# Side-chain substitutions in a minibinder designed against CymR

The target was the bacterial HTH-type transcriptional regulator CymR.

Target sequence: MRLSRKSDYALRALVTLAEQPGRTISIRELAEVNDVPRRFLEHIMLEMKSKGIVRSIPGRIGGFELAMPPEQVTMGRIVRLFDEMLAPIPCVSGTHYEPCTQENRCRFRRVLLDIRNYTARRMEEASLATLIAMQPVAKKEVFGEYLEGAGI

Starting binder sequence: GLEEKLDKLVEEFMEEYPGYQEDAMEVGYWAIKDAIGDEEPPEKDIPKVIEEIKKEFHKRMEKRKKKLEKNQ

The predicted pose of the binder on its target:
């Protein structure tokens, strides 16, 4: 399970917009701040516009702004927009289901289903409003001594 | 202009890799950004820069494709 480039870049842009409410931000600024190629981000923003998540303001001083309240734009909504599988394996995916010959006897599928459910819940709870209130993750939280043996 | 020409180039890249069109688009635009940076090259250099972009795109995209096929 890994976020697509589109989901990653979309979320970067959306967080930038949510952090500056009421401001229309140009595609050039969104791309520079978030380290994304401008034209690729433009395609991403247009997909989100087609779904009512952002709107564009035409003109020289135009750009993009949120078209929904930040509380209603979740990480889960963005991942679904770009057709991402959130499940760790297809046999527990509701959107990218692939049958497995072992489904009626597989005991570890329960663990993978629980992981899928937790992931889906956390992604849906993570609105832009929630995200902008979070602190960045410190390097030691990812590579800390107590996590060294985890192997993930 | 040059931007339109480069957008058409990326469209060609995407057509070249069916089944990997989104990856090809991203890789293509990164190759362009890395080759051109912030300033448009002199007009006399544009054909050479486009060839450099194509070469870099194919190198990166073949590596990306192999990595994606391993992770299936």
């Amino acid at each position: 399970m890994r976020l697509s480039r589109k989901s990653d870049y979309a979320l970067r842009a959306l967080v930038t917009l949510a952090e500056q409410p009421g401001r229309t931000i140009s595609i050039r600024e969104l791309a520079e701040v978030n380290d994304v190629p401008r034209r690729f981000l433009e395609h991403i923003m247009l997909e989100m516009k087609s779904k009512g998540i952002v709107r564009s303001i035409p003109g020289r001083i135009g750009g993009f702004e949120l078209a929904m309240p930040p509380e209603q734009v979740t990480m889960g909504r963005i991942v679904r927009l770009f057709d991402e599988m959130l499940a760790p394996i297809p046999c527990v995916s509701g959107t990218h289901y692939e049958p497995c010959t072992q489904e009626n006897r597989c005991r570890f599928r329960r663990v993978l289903l629980d992981i899928r459910n937790y992931t889906a819940r956390r992604m849906e709870e993570a609105s832009l409003a929630t995200l902008i209130a979070m602190q960045p993750v410190a390097k030691k939280e990812v590579f800390g001594e107590y996590l060294e043996g985890a192997g993930i | 202009g040059l931007e339109e020409k480069l957008d058409k180039l990326v469209e060609e890249f995407m057509e070249e890799y069916p089944g990997y069109q989104e990856d090809a688009m991203e890789v293509g635009y990164w190759a362009i950004k890395d080759a051109i940076g912030d300033e448009e090259p002199p007009e006399k250099d544009i054909p050479k820069v486009i060839e450099e972009i194509k070469k870099e795109f194919h190198k990166r995209m073949e590596k990306r494709k192999k990595k994606l096929e391993k992770n299936q």

Every structure and every effect on binding described here came from computation, and none was measured in an experiment.

1. The first mutant carried K33W, in helix 2 of the binder. Lys33 had no assignable partners, because the starting design could not be placed reliably on the target. The mutant came out behind in the prediction. Its placement was also uncertain, so contacts could not explain the loss, and the starting design remained the incumbent.

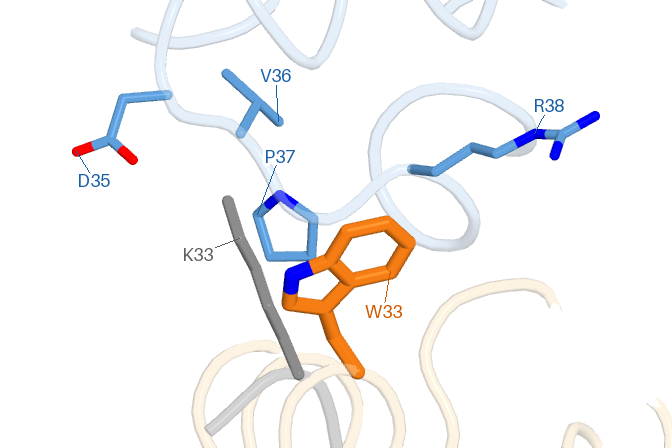
K33W is shown with target residues Asp35, Val36, Pro37 and Arg38, with the old side chain in gray, the new one in orange and the target's residues in blue. These views use one predicted model apiece and draw its polar contacts as dashes; the text counts only contacts that most of the models share.

2. Y29F removed the hydroxyl from binder Tyr29, another helix 2 residue with no defined contacts. The result was a predicted loss. There was still no dependable binding geometry from which to infer a cause, and tyrosine stayed.

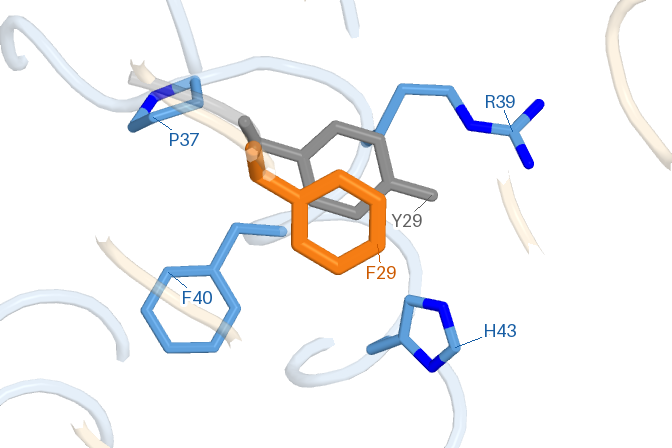
Y29F is shown with target residues Pro37, Arg39, Phe40 and His43.

3. I36E put an acid in place of Ile36 in binder helix 2, whose partners were likewise unknown. This mutant came out ahead in the prediction and became the incumbent. The binder now had a defined position, with Glu36 forming salt bridges to target Arg38 and Arg39. Pairing a carboxylate with these adjacent positive charges probably helped anchor the helix.

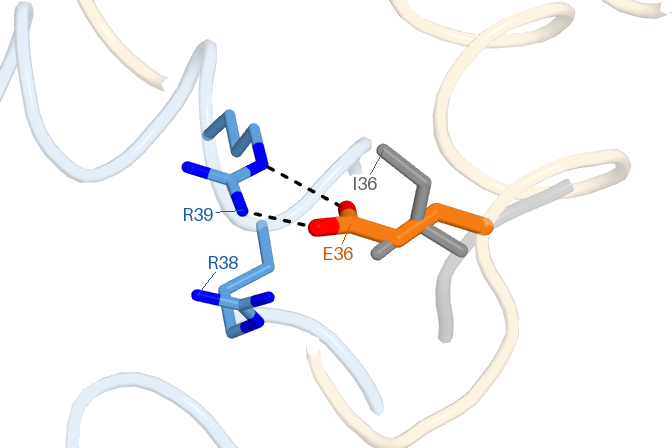
I36E is shown with target Arg38 and Arg39, with the old binder superimposed on the new pose.

4. E26D shortened binder Glu26, in helix 2, by one methylene group. The glutamate had lain against target Arg5, formed a salt bridge with it and hydrogen-bonded to target Tyr9. A large predicted gain followed, and the substitution was carried forward with I36E. Asp26 made the same interactions, so the contacts alone did not explain the gain. The shorter side chain may have held its carboxylate in place at a smaller cost in flexibility.

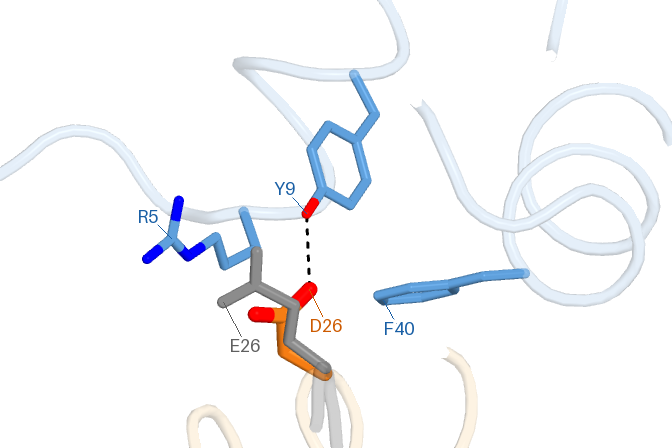
E26D is shown with target Arg5, Tyr9 and Phe40.

5. E22M replaced Glu22 in binder helix 2, which rested against target Ser4 and Arg5 and hydrogen-bonded to the backbone of Arg5. The mutant fell far behind in the prediction and was discarded. Met22 only grazed target Lys6. Methionine is a poor hydrogen-bond acceptor, and losing the link to the target backbone probably contributed.

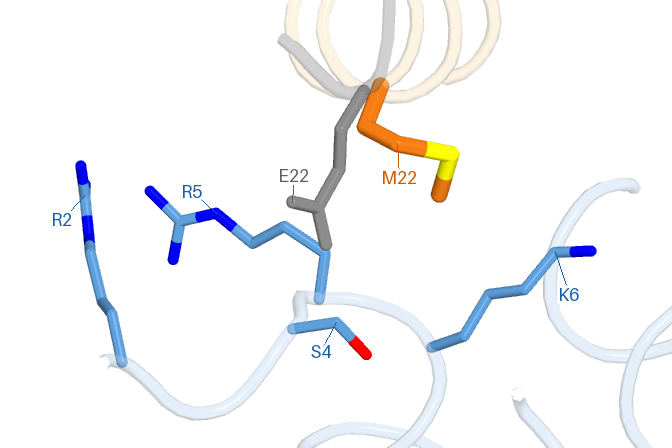
E22M is shown with target Arg2, Ser4, Arg5 and Lys6.

6. D38W placed a bulky aromatic group in a binder loop, where Asp38 made a backbone hydrogen bond to target Arg28. The prediction put it behind the incumbent. Trp38 lay against target Arg28 and Glu32, but the hydrogen bond was gone, and binder Glu22 no longer packed against target Arg5. The added surface apparently did not repay the loss of a polar contact and of a negative charge near arginine.

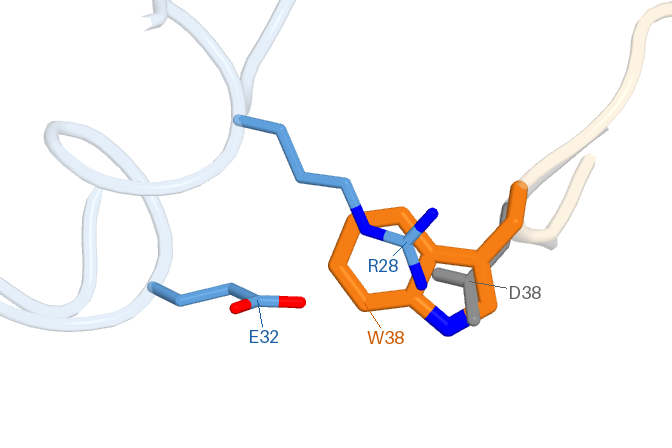
D38W is shown with target Arg28 and Glu32.

7. K33I introduced a branched hydrophobic residue at binder Lys33, which made only glancing contact with target Pro37. The predicted loss was large, and the mutant could no longer be positioned with confidence. So faint a contact did not account for this. Since tryptophan had also fared poorly here, the position may have favored a flexible, charged side chain, and lysine was retained.

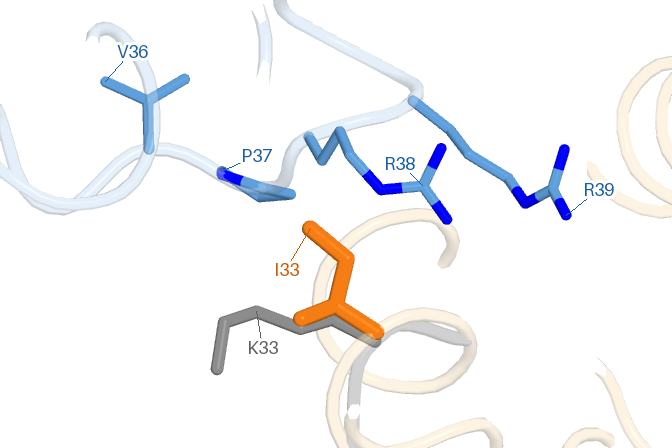
K33I is shown with target Val36, Pro37, Arg38 and Arg39, with the mutant superimposed on the earlier design's pose.

8. E3L removed the charge of Glu3 in binder helix 1, which sat close to the similarly charged target Glu42. This mutant came out far behind in the prediction. Leu3 packed against target Arg39, and the contacts offered no clear cause for the loss. One possibility was that the glutamate's general attraction to this arginine-rich site outweighed its local repulsion.

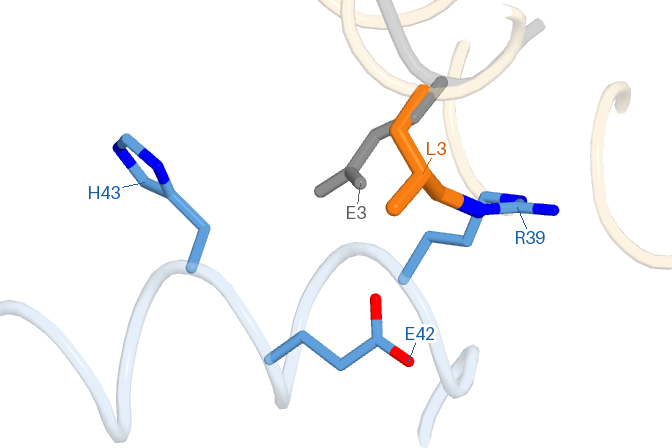
E3L is shown with target Arg39, Glu42 and His43.

9. W30Y reduced the ring size of Trp30 in binder helix 2. The tryptophan had hydrogen-bonded to target Tyr9 and covered the target loop residues Asp35, Val36 and Pro37. The substitution brought a large predicted loss and was dropped. Tyr30 hydrogen-bonded to the backbone of Asp35 and still lay against Pro37, but gave up Tyr9 and Val36. The broader indole was probably needed to span both the helix and the loop of the target.

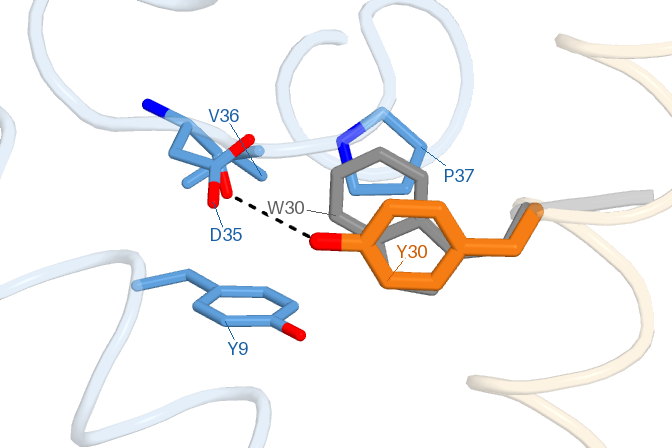
W30Y is shown with target Tyr9, Asp35, Val36 and Pro37.

10. Y29F was tested again, now in the E26D/I36E incumbent. Here binder Tyr29 nestled among target Pro37, Arg39, Phe40 and His43 and hydrogen-bonded to the histidine. The two designs came out about level in the prediction, so the incumbent stood. Phe29 preserved the packing without the hydrogen bond, and binder Lys33 settled against target Pro37. In this background, unlike the starting one, the hydroxyl seemed dispensable.

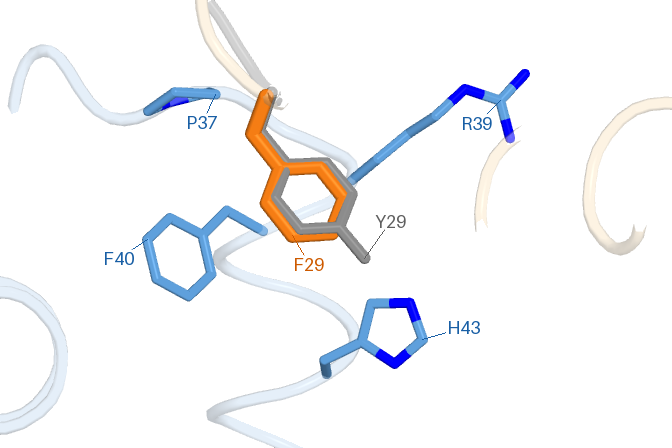
Y29F is shown with target Pro37, Arg39, Phe40 and His43.

11. E22S put a small polar residue in place of binder Glu22, the partner of target Ser4 and Arg5. It produced a predicted loss. Ser22 kept no consistent contact with the target and was probably too short to reach the backbone of Arg5. Together with E22M, this suggested that both length and hydrogen bonding mattered here.

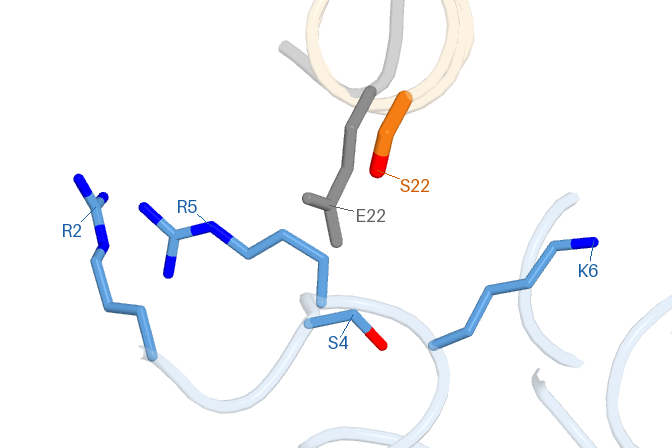
E22S is shown with target Arg2, Ser4, Arg5 and Lys6.

12. D26F exchanged binder Asp26, with its salt bridge to target Arg5 and hydrogen bond to target Tyr9, for an aromatic residue. The prediction placed the mutant far behind. Phe26 lay against both target residues but made neither polar interaction, and binder Glu22 lost its packing against Arg5. Although binder Lys33 gained packing against target Pro37, nonpolar contact seemed a poor replacement for the carboxylate.

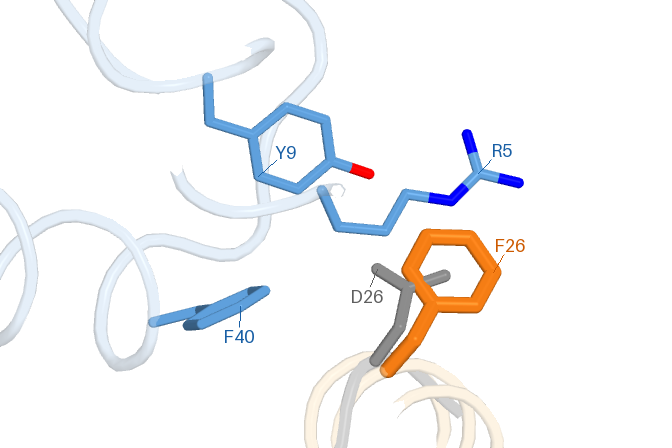
D26F is shown with target Arg5, Tyr9 and Phe40.

13. M25E introduced a charge at Met25 in binder helix 2, which leaned on target Lys6 and Phe40. A predicted gain made this mutant the incumbent. Glu25 formed a salt bridge with Lys6 while staying against Phe40. Elsewhere, binder Lys33 gained packing against target Pro37, and binder Glu22 lost its packing against target Arg5. Glutamate likely suited the position because its methylene groups could meet the aromatic ring while its tip paired with the lysine.

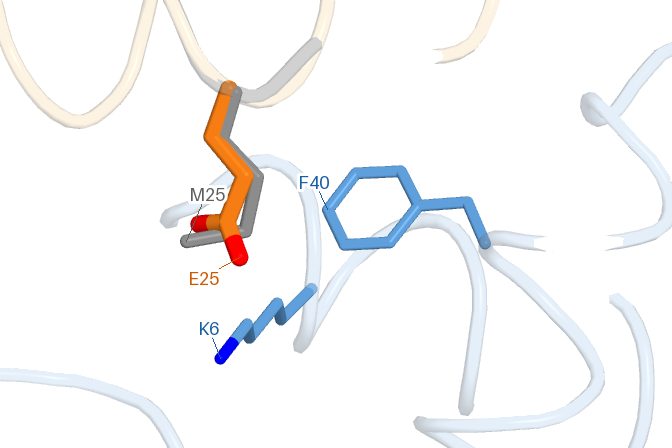
M25E is shown with target Lys6 and Phe40.

14. E36D shortened binder Glu36, which bridged target Arg38 and Arg39. The mutant came out behind in the prediction, and glutamate was kept. Asp36 paired only with Arg39, presumably lacking the reach to engage Arg38 as well. The same shortening thus had opposite predicted effects at binder positions 26 and 36.

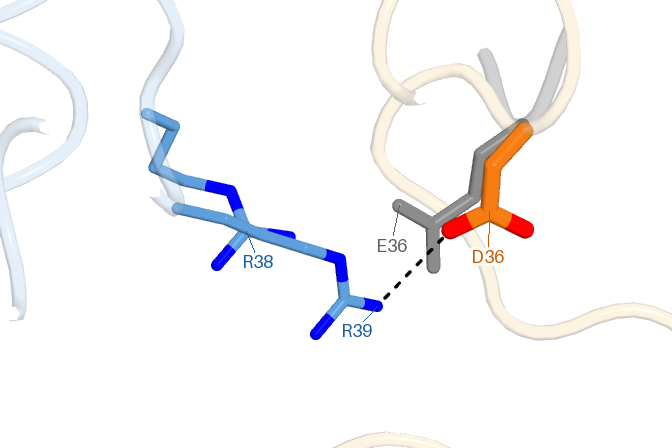
E36D is shown with target Arg38 and Arg39.

15. L68N placed a small amide in binder helix 3, where Leu68 just brushed target Arg2. Predicted binding was essentially unchanged, and the incumbent stayed. Asn68 had no persistent contact with the target, suggesting that the leucine's light touch had contributed little.

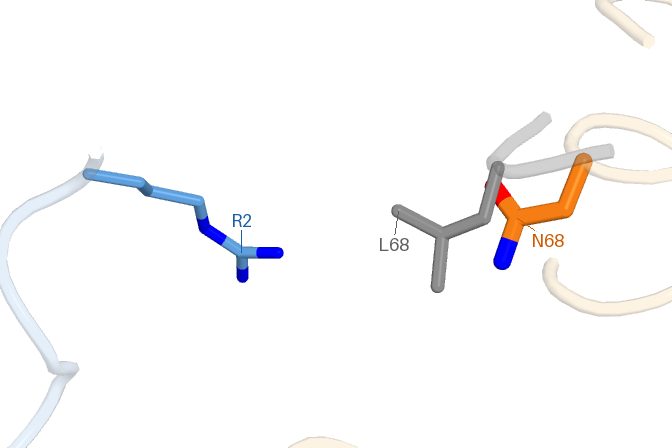
L68N is shown with target Arg2.

16. L68D put an acid in place of the same leucine, at the fringe of target Arg2. The prediction was roughly a tie, and the substitution was not adopted. Asp68 formed no lasting interaction with the arginine. A negative charge apparently added little at so peripheral a position.

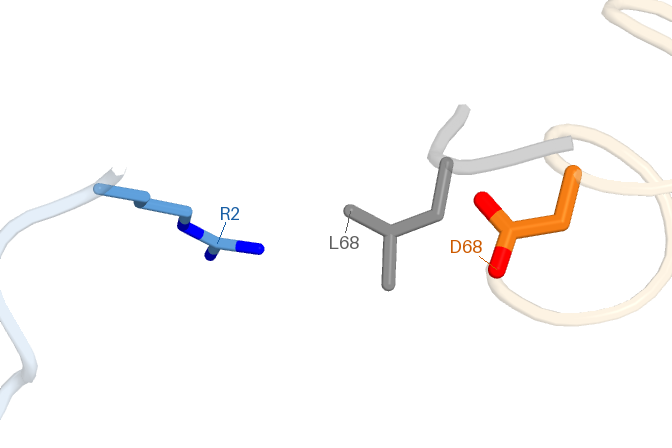
L68D is shown with target Arg2.

17. L68Q replaced binder Leu68, and its marginal contact with target Arg2, with a longer amide. It came out about even with the incumbent in the prediction, so leucine remained. Gln68 found no stable target partner, and binder Lys33 lost its packing against target Pro37 without evident cost. Position 68 seemed to lie outside the working interface.

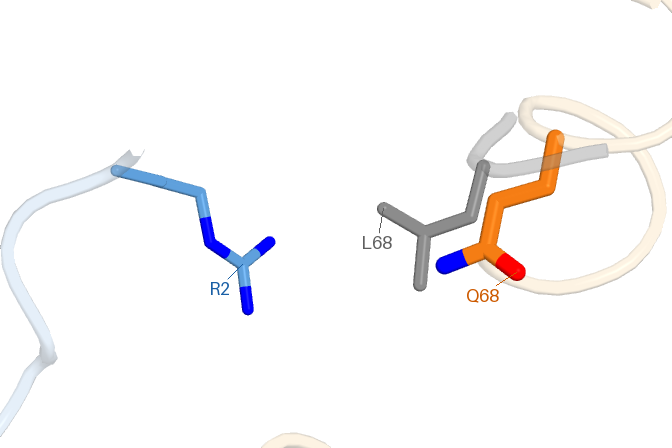
L68Q is shown with target Arg2.

The best design overall was M25E/E26D/I36E. It came out far ahead of the starting design in the prediction and had a confidently modelled interface.

Final binder sequence: GLEEKLDKLVEEFMEEYPGYQEDAEDVGYWAIKDAEGDEEPPEKDIPKVIEEIKKEFHKRMEKRKKKLEKNQ

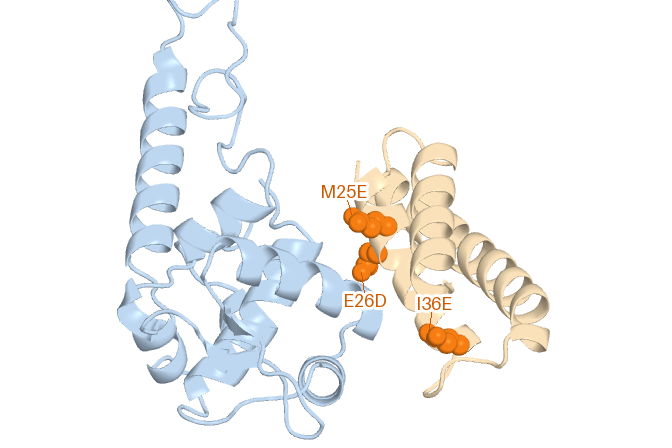
The whole final complex is shown with the target in pale blue, the binder in pale orange and the M25E/E26D/I36E side chains as orange spheres.

The predictions favored a binder whose helix 2 offered well-placed acids to the basic residues of CymR. Binder Glu25 paired with target Lys6, the short Asp26 with target Arg5 and Tyr9, and the longer Glu36 with target Arg38 and Arg39, while binder Glu22 reached the target backbone at Arg5. Between these acids lay aromatic rings. Tryptophan was preferred at binder position 30, spanning target Tyr9 and the loop from Asp35 to Pro37. Either tyrosine or phenylalanine served at position 29, against target Phe40 and His43, once the binder was anchored.

The predictions disfavored hydrophobic replacements for binder Glu3, Glu22, Asp26, Lys33 and Asp38, even where these added packing, as well as smaller side chains at positions 22, 30 and 36. Position 68 was indifferent to the residues tried. Above all, the modelled site rewarded negative charge on a side chain of suitable length to meet its partner.